Biochemist: The target is the toxin RelG: MSWTIKIGKKVEKQLSKLDKTIQTRILDFLAEIEKKDNPRVSGHSLKGELGEFWRYRVGDYRIICQIEDGEVTILVIKIAHRREAYKK

The starting minibinder is: NYAKEIAKAFFNSGRVNRMKIRIVEIEAELAIKYAAGSPADADRIESLEIERDLLREIIFYAEQ

The two are predicted to dock like this:
């Protein structure tokens, strides 16, 4: 089974601003997820009211998705950068 | 923006209220952990910040 990844305009803009090596790593990761029968084999659900969202890890970045099983589609809704530990 | 579309289609005022309460809880925990400065809290802080930021974004669009 092959999944379709859809990336919103805001996320596309975020990706275009990233270092090319990181951009390629993220896009390659997403391409591998498209090939899996179960896109939830890696990553973790968020909690509580956000429980329908899924989070993947690529280097220092987290990719927040909504997985739509009925449409066999994965919506990439947000990319977040991992902060260095305890820094604020 | 898919977060905007999701917020408009999916979340009602009861869910929004629970999300606001959750943000207050997250911010209280973060304040304690930022003050402590412990490296052991790094993964927890990251997880809480991601949750809070996404909650804020959804609430913003749900209330438009």
């Amino acid at each position: 089974m092959s999944w379709t990844i859809k990336i919103g305009k805001k996320v596309e803009k975020q990706l275009s601003k990233l270092d090319k090596t990181i951009q390629t790593r993220i896009l390659d990761f997403l391409a591998e997820i498209e090939k899996k029968d179960n896109p939830r084999v890696s990553g973790h659900s968020l909690k509580g009211e956000l429980g329908e969202f899924w989070r993947y890890r690529v280097g220092d970045y987290r990719i927040i998705c909504q997985i739509e099983d009925g449409e066999v589609t994965i919506l990439v809704i947000k990319i977040a950068h991992r902060r260095e530990a305890y820094k604020k | 923006n898919y977060a905007k579309e999701i917020a408009k289609a999916f979340f009602n005022s009861g869910r929004v209220n629970r999300m606001k309460i959750r943000i207050v809880e997250i911010e209280a925990e973060l304040a304690i952990k930022y003050a402590a400065g412990s490296p052991a809290d790094a993964d927890r802080i990251e997880s809480l910040e991601i949750e809070r930021d996404l909650l804020r974004e959804i609430i913003f669009y749900a209330e438009q």

Where do they meet?

Structural biologist: Binder helix 1 lies against RelG's strands, helix 2 meets its loop around E49, and helix 3 runs from RelG's hydrophobic L50 and F53 to its basic R62 and R82. All structures and outcomes here are computed predictions, unverified by measurement.

Biochemist: Is E46→D worth making in the binder?

Structural biologist: E46, in helix 3, forms salt bridges with RelG's R62 and R82. No change in binding is expected, so the start remains our template, the best design so far. The shorter aspartate keeps the R62 bridge, and binder S47 gains a hydrogen bond to RelG's R55, perhaps compensating.

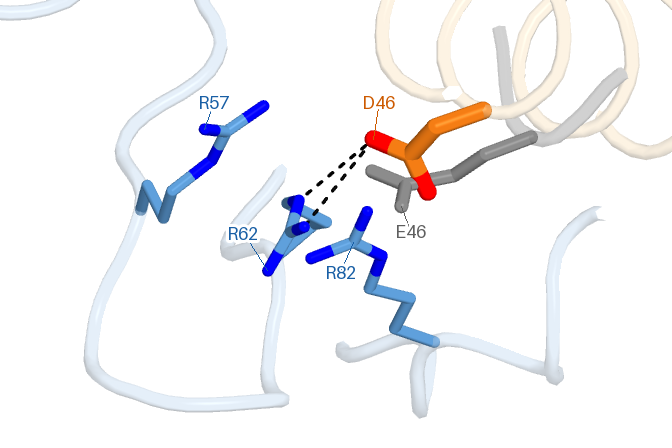
E46→D near RelG's R57, R62 and R82, with the old side chain gray, the new orange and target residues blue. In every panel, a dashed line is a polar contact in that particular model; some don't hold up in repeat predictions, and the text doesn't count them.

Biochemist: Does A3→L bind better or worse?

Structural biologist: A3, in helix 1, grazes RelG's I77. Predicted binding is far better, making this the template. Leucine also only grazes I77, while binder Y61 gains a hydrogen bond to RelG's K10. The local contacts don't explain so large a gain.

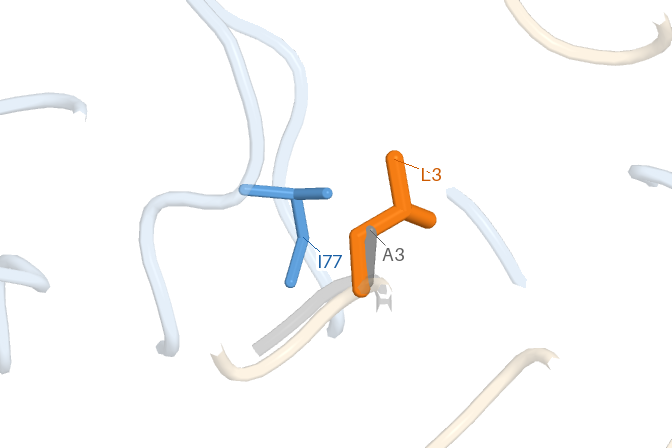
A3→L beside RelG's I77.

Biochemist: How would you characterise L55→S?

Structural biologist: L55, in helix 3, rests on RelG's L50. The prediction is favourable: binding improves, and the mutation stays. Serine hardly reaches L50, but binder F10 now meets it and binder I6 meets RelG's I77, although contacts with RelG's R83 and K10 go. A smaller residue may let helix 1 settle closer.

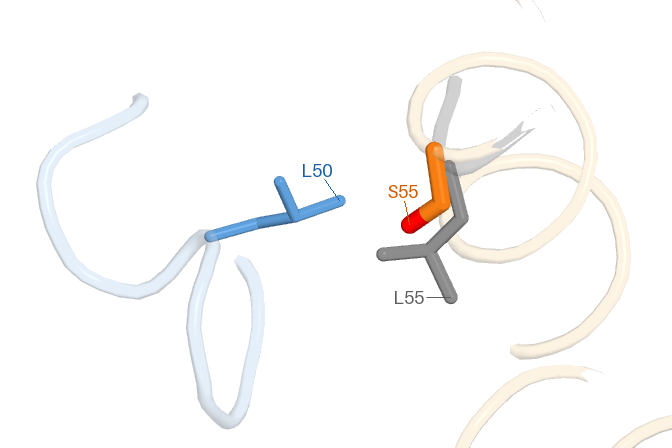
L55→S beside RelG's L50.

Biochemist: Is Y2→F + M19→Y + E49→F worth trying?

Structural biologist: Binder Y2 lies against RelG's K6, G8 and L75, and M19 against RelG's E49; the binder's own E49 skims RelG's Y86 and K88. Probably not: binding is predicted to fall sharply, so the template stands. No reliable pose emerges, and no single mutation can be blamed.

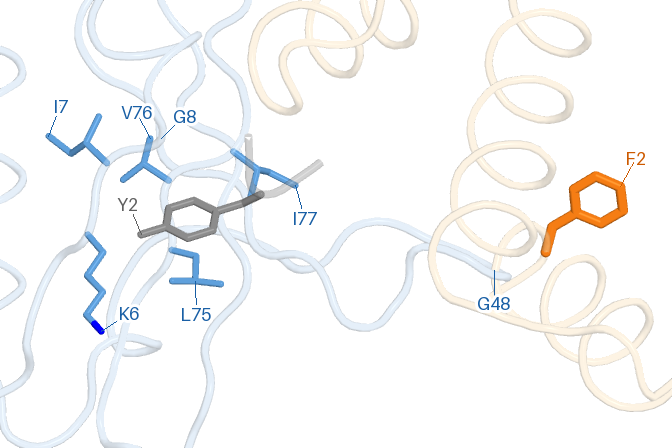
Y2→F, laid onto the template's pose, near RelG's K6, G8, L75 and I77.

Biochemist: Should I order M19→L?

Structural biologist: M19, in helix 2, leans on RelG's E49. Modelled binding improves, and this becomes the template. Leucine keeps that contact, while binder R15 loses its hydrogen bond and salt bridge to the same glutamate. Leucine's lower flexibility may help, but the contacts offer no clear explanation.

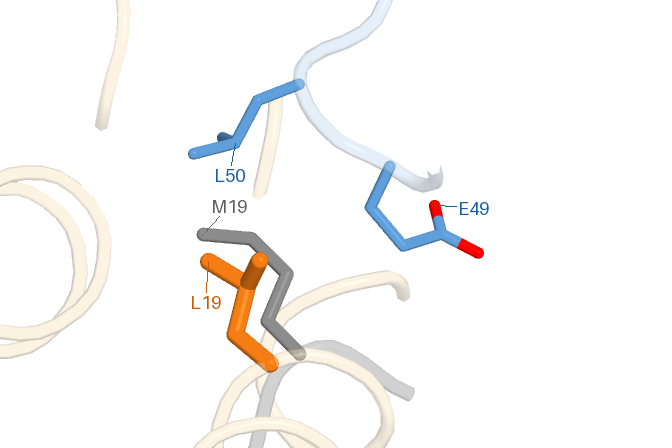
M19→L beside RelG's E49 and L50.

Biochemist: What is the effect of G37→W?

Structural biologist: G37, in a binder loop, brushes RelG's Y86 and K87. The predicted effect is neutral, so glycine stays. Tryptophan lies against RelG's A85 and Y86, apparently too peripheral a contact to matter.

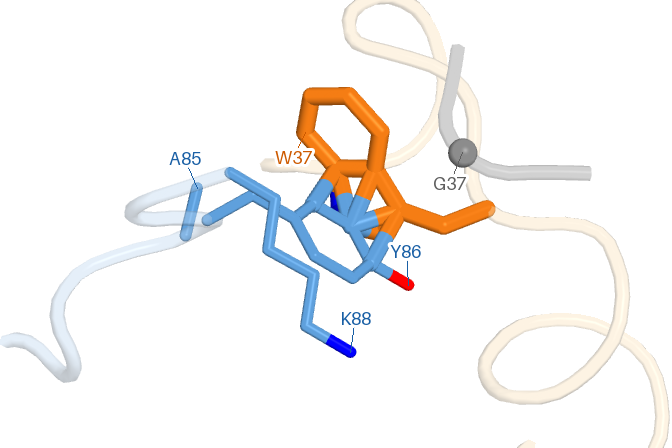
G37→W near RelG's A85, Y86 and K88.

Biochemist: Would Y2→H pay off?

Structural biologist: Y2, in helix 1, covers RelG's K6, G8, L75 and I77. Probably not; binding is predicted to fall, so tyrosine stays. Histidine retains only L75, suggesting that its smaller, more polar ring covers this surface poorly.

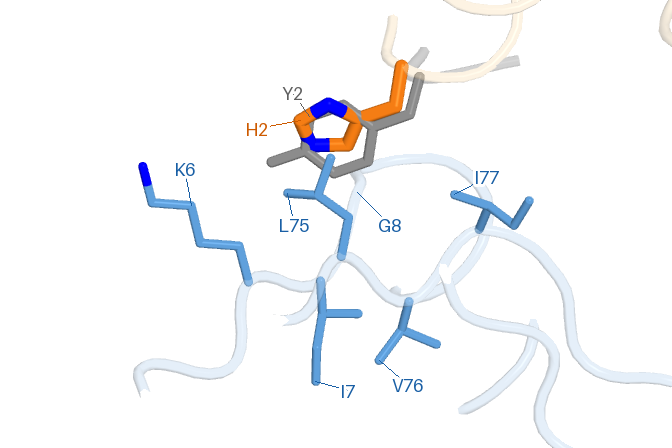
Y2→H near RelG's K6, G8, L75 and I77.

Biochemist: Is G37→Y better or worse than the template?

Structural biologist: G37 only skims RelG's Y86 and K87. Neither: expected binding is about the same, and the template holds. Tyrosine contacts and hydrogen-bonds to Y86, and binder E46 settles against RelG's R82, seemingly to little benefit.

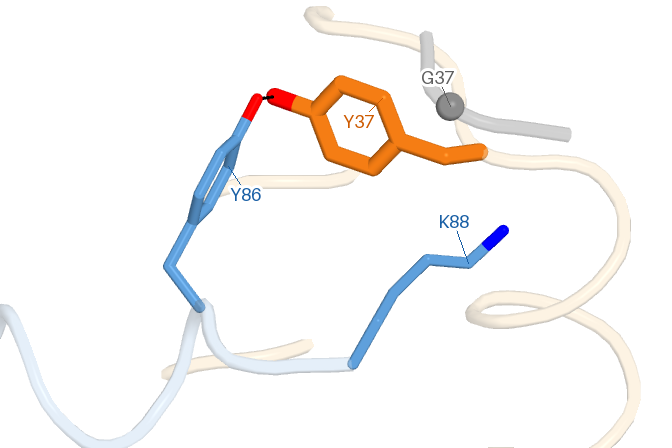
G37→Y near RelG's Y86 and K88.

Biochemist: Characterise Y2→A + P39→V + E46→R.

Structural biologist: Y2 covers RelG's K6, G8, L75 and I77, P39 has no lasting contact, and E46 pairs with RelG's R55, R57 and R62. Predicted binding suffers greatly, so none is kept. The pose shifts, alanine retains only L75, and arginine puts positive charge beside R62. Lost packing and repulsion could both contribute.

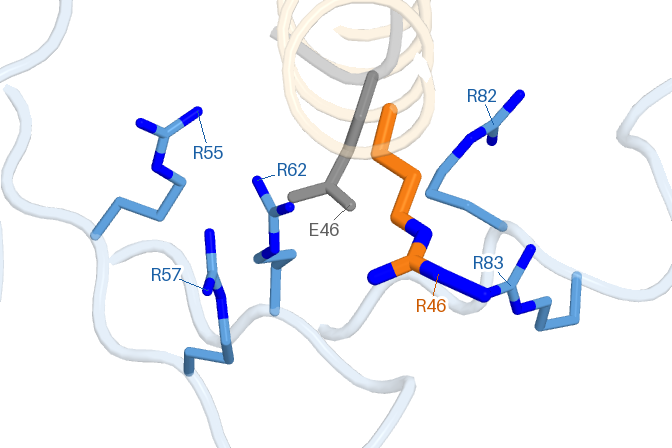
E46→R near RelG's R55, R57, R62 and R82.

Biochemist: I'm considering F10→Y + E46→D + E57→G. Worth it?

Structural biologist: F10 touches RelG's L50, E52 and F53, E46 bridges those three arginines, and E57 pairs with RelG's K78. Not for binding; no change is expected, and the template stays. Tyrosine adds hydrogen bonds to RelG's E52 and E49 backbone, aspartate bridges only R62, and glycine loses K78. Gains and losses may cancel.

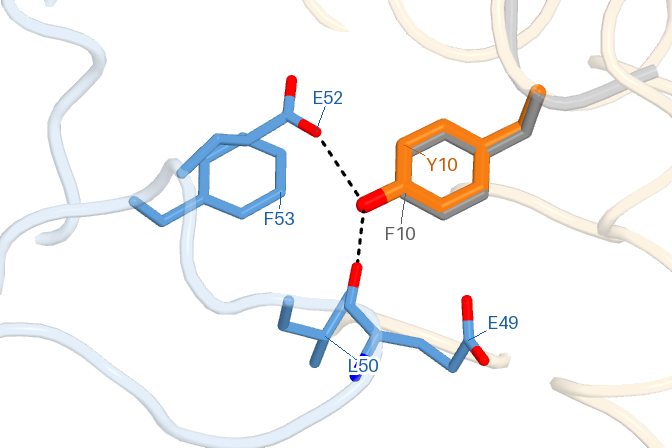
F10→Y near RelG's E49, L50, E52 and F53.

Biochemist: How does S47→A compare?

Structural biologist: S47, in helix 3, hydrogen-bonds to RelG's R55. Computed binding is about the same, so serine remains. Alanine cannot make that bond, which suggests it is worth little, perhaps because water competes for it.

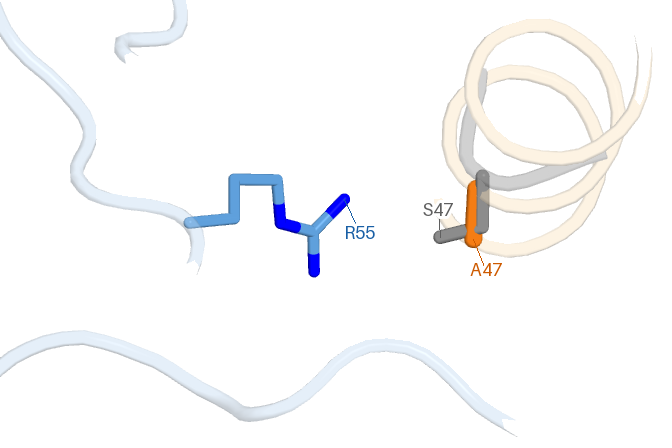
S47→A beside RelG's R55.

Biochemist: What does I58→W do?

Structural biologist: I58, in helix 3, lightly touches RelG's L50 and F53. The prediction is strongly unfavourable, so isoleucine stays. The variant has no dependable pose; possibly the bulky indole cannot fit against this patch.

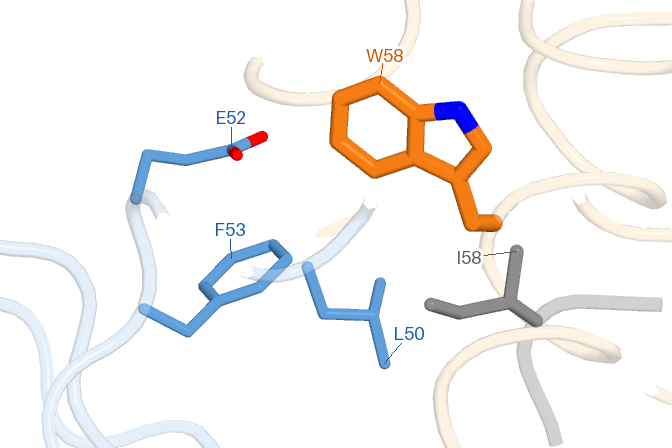
I58→W near RelG's L50, E52 and F53.

Biochemist: Is F10→R + Y34→D + E46→D worthwhile?

Structural biologist: F10 sits on RelG's L50, E52 and F53, Y34 in helix 2 on its Y86, and E46 among its arginines. Probably, yes. A gain in binding is predicted, and all three enter the template. Binder R10 bridges RelG's E52 and E68, D34 loses contact, and D46 bridges RelG's R62 while touching R82. Binder F11 takes over L50 and F53, and R15 regains its bond to RelG's E49 backbone. Better charge matching is plausible, but the credit can't be divided.

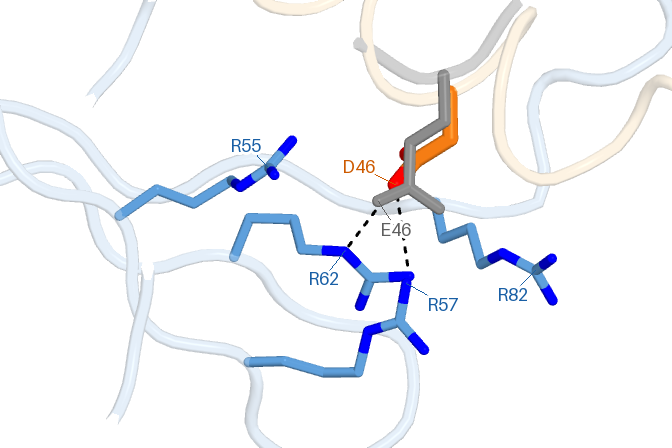
E46→D near RelG's R55, R57, R62 and R82.

Biochemist: Would R10→K bind better or worse?

Structural biologist: R10 pairs with RelG's E52 and E68. Neither, by the prediction, so arginine stays. Lysine merely brushes RelG's E52 and Q66, while binder D34 and E49 gain salt bridges to RelG's R83, possibly offsetting the loss.

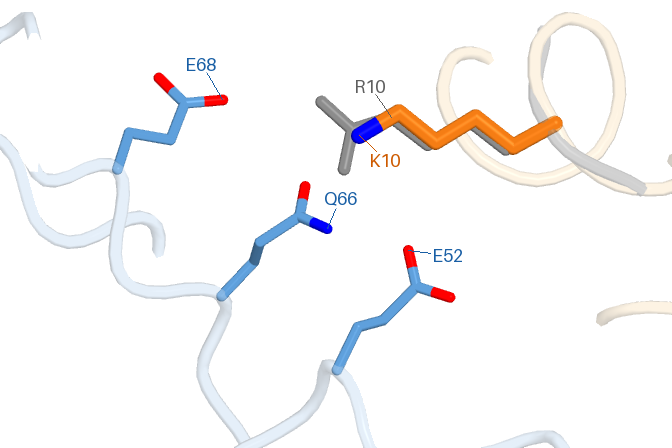
R10→K near RelG's E52, Q66 and E68.

Biochemist: And the effect of E57→Q?

Structural biologist: E57, in helix 3, forms a salt bridge with RelG's K78. Modelled binding is unaltered, as is the template. Glutamine still lies against K78 and hydrogen-bonds to it, and the same R83 bridges appear, so this charge seems dispensable.

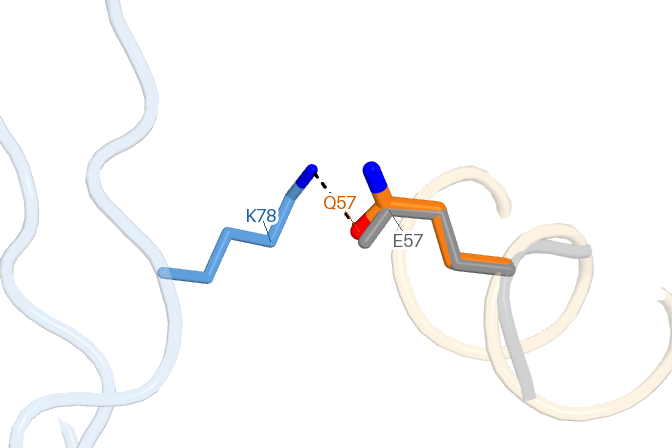
E57→Q beside RelG's K78.

Biochemist: Is Y2→V + L19→H + I50→E worth ordering?

Structural biologist: Y2 contacts RelG's K6, G8 and L75, L19 its E49 and L50, and I50 its R62 and I64. Probably not; a large drop in binding is predicted, and the template stands. There is no trustworthy pose to inspect, though each mutation could weaken nonpolar packing.

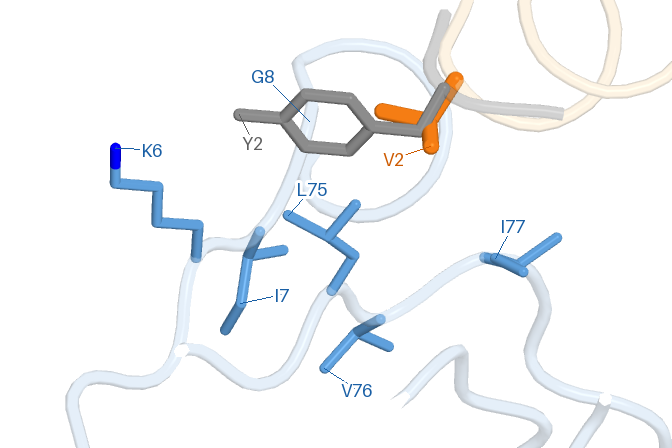
Y2→V near RelG's K6, G8, L75 and I77.

Biochemist: How does N1→W + R15→N + D34→W compare?

Structural biologist: N1 grazes RelG's K10, R15 bridges its E49 and E52 and bonds to the E49 backbone, and D34 has no stable partner. Predicted binding is far worse, so none is kept. Binder W1 rests on RelG's K10, N15 scarcely reaches E49, and W34 finds no partner. Losing R15's interactions is a plausible cause, but isn't isolated.

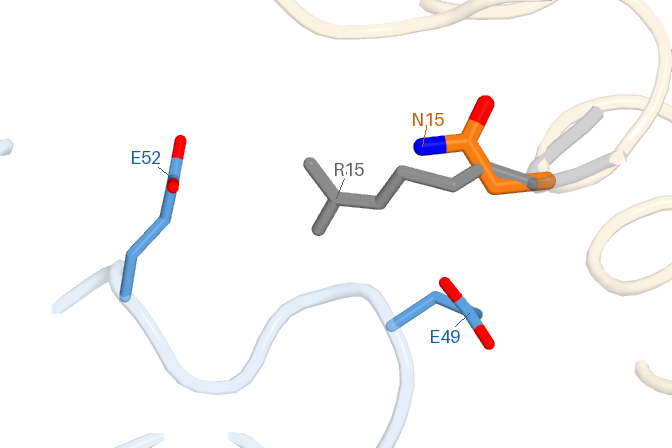
R15→N near RelG's E49 and E52.

Biochemist: Which design ranks highest overall?

Structural biologist: The one carrying A3→L + F10→R + M19→L + Y34→D + E46→D + L55→S. It has a confidently modelled interface and is predicted to bind far better than the start: NYLKEIAKARFNSGRVNRLKIRIVEIEAELAIKDAAGSPADADRIDSLEIERDLSREIIFYAEQ

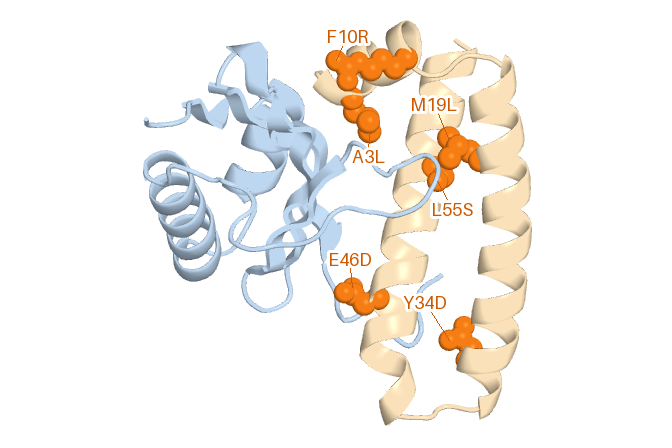
The final complex, with RelG pale blue, the binder pale orange and side chains differing from the start as orange spheres.

Biochemist: So what does RelG want from a binder?

Structural biologist: The predictions favour tyrosine at binder position 2 and leucine at 3, against RelG's strands. Nonpolar binder residues I6, F11, L19, L54 and I58 surround RelG's L50 and F53, with a small serine at 55 alongside and I50 against RelG's R62 and I64. Complementary charges flank this patch: basic residues at binder 10 and 15 face RelG's glutamates, and acids at 43 and 46 face its arginines. Binder positions 37, 47 and 57 appear tolerant.

They argue against histidine at 2 and tryptophan at 58. Less certainly, because these mutations come in combinations, they also disfavour positive charge at 46, polar replacements at 19 and 50, and giving up arginine at 15.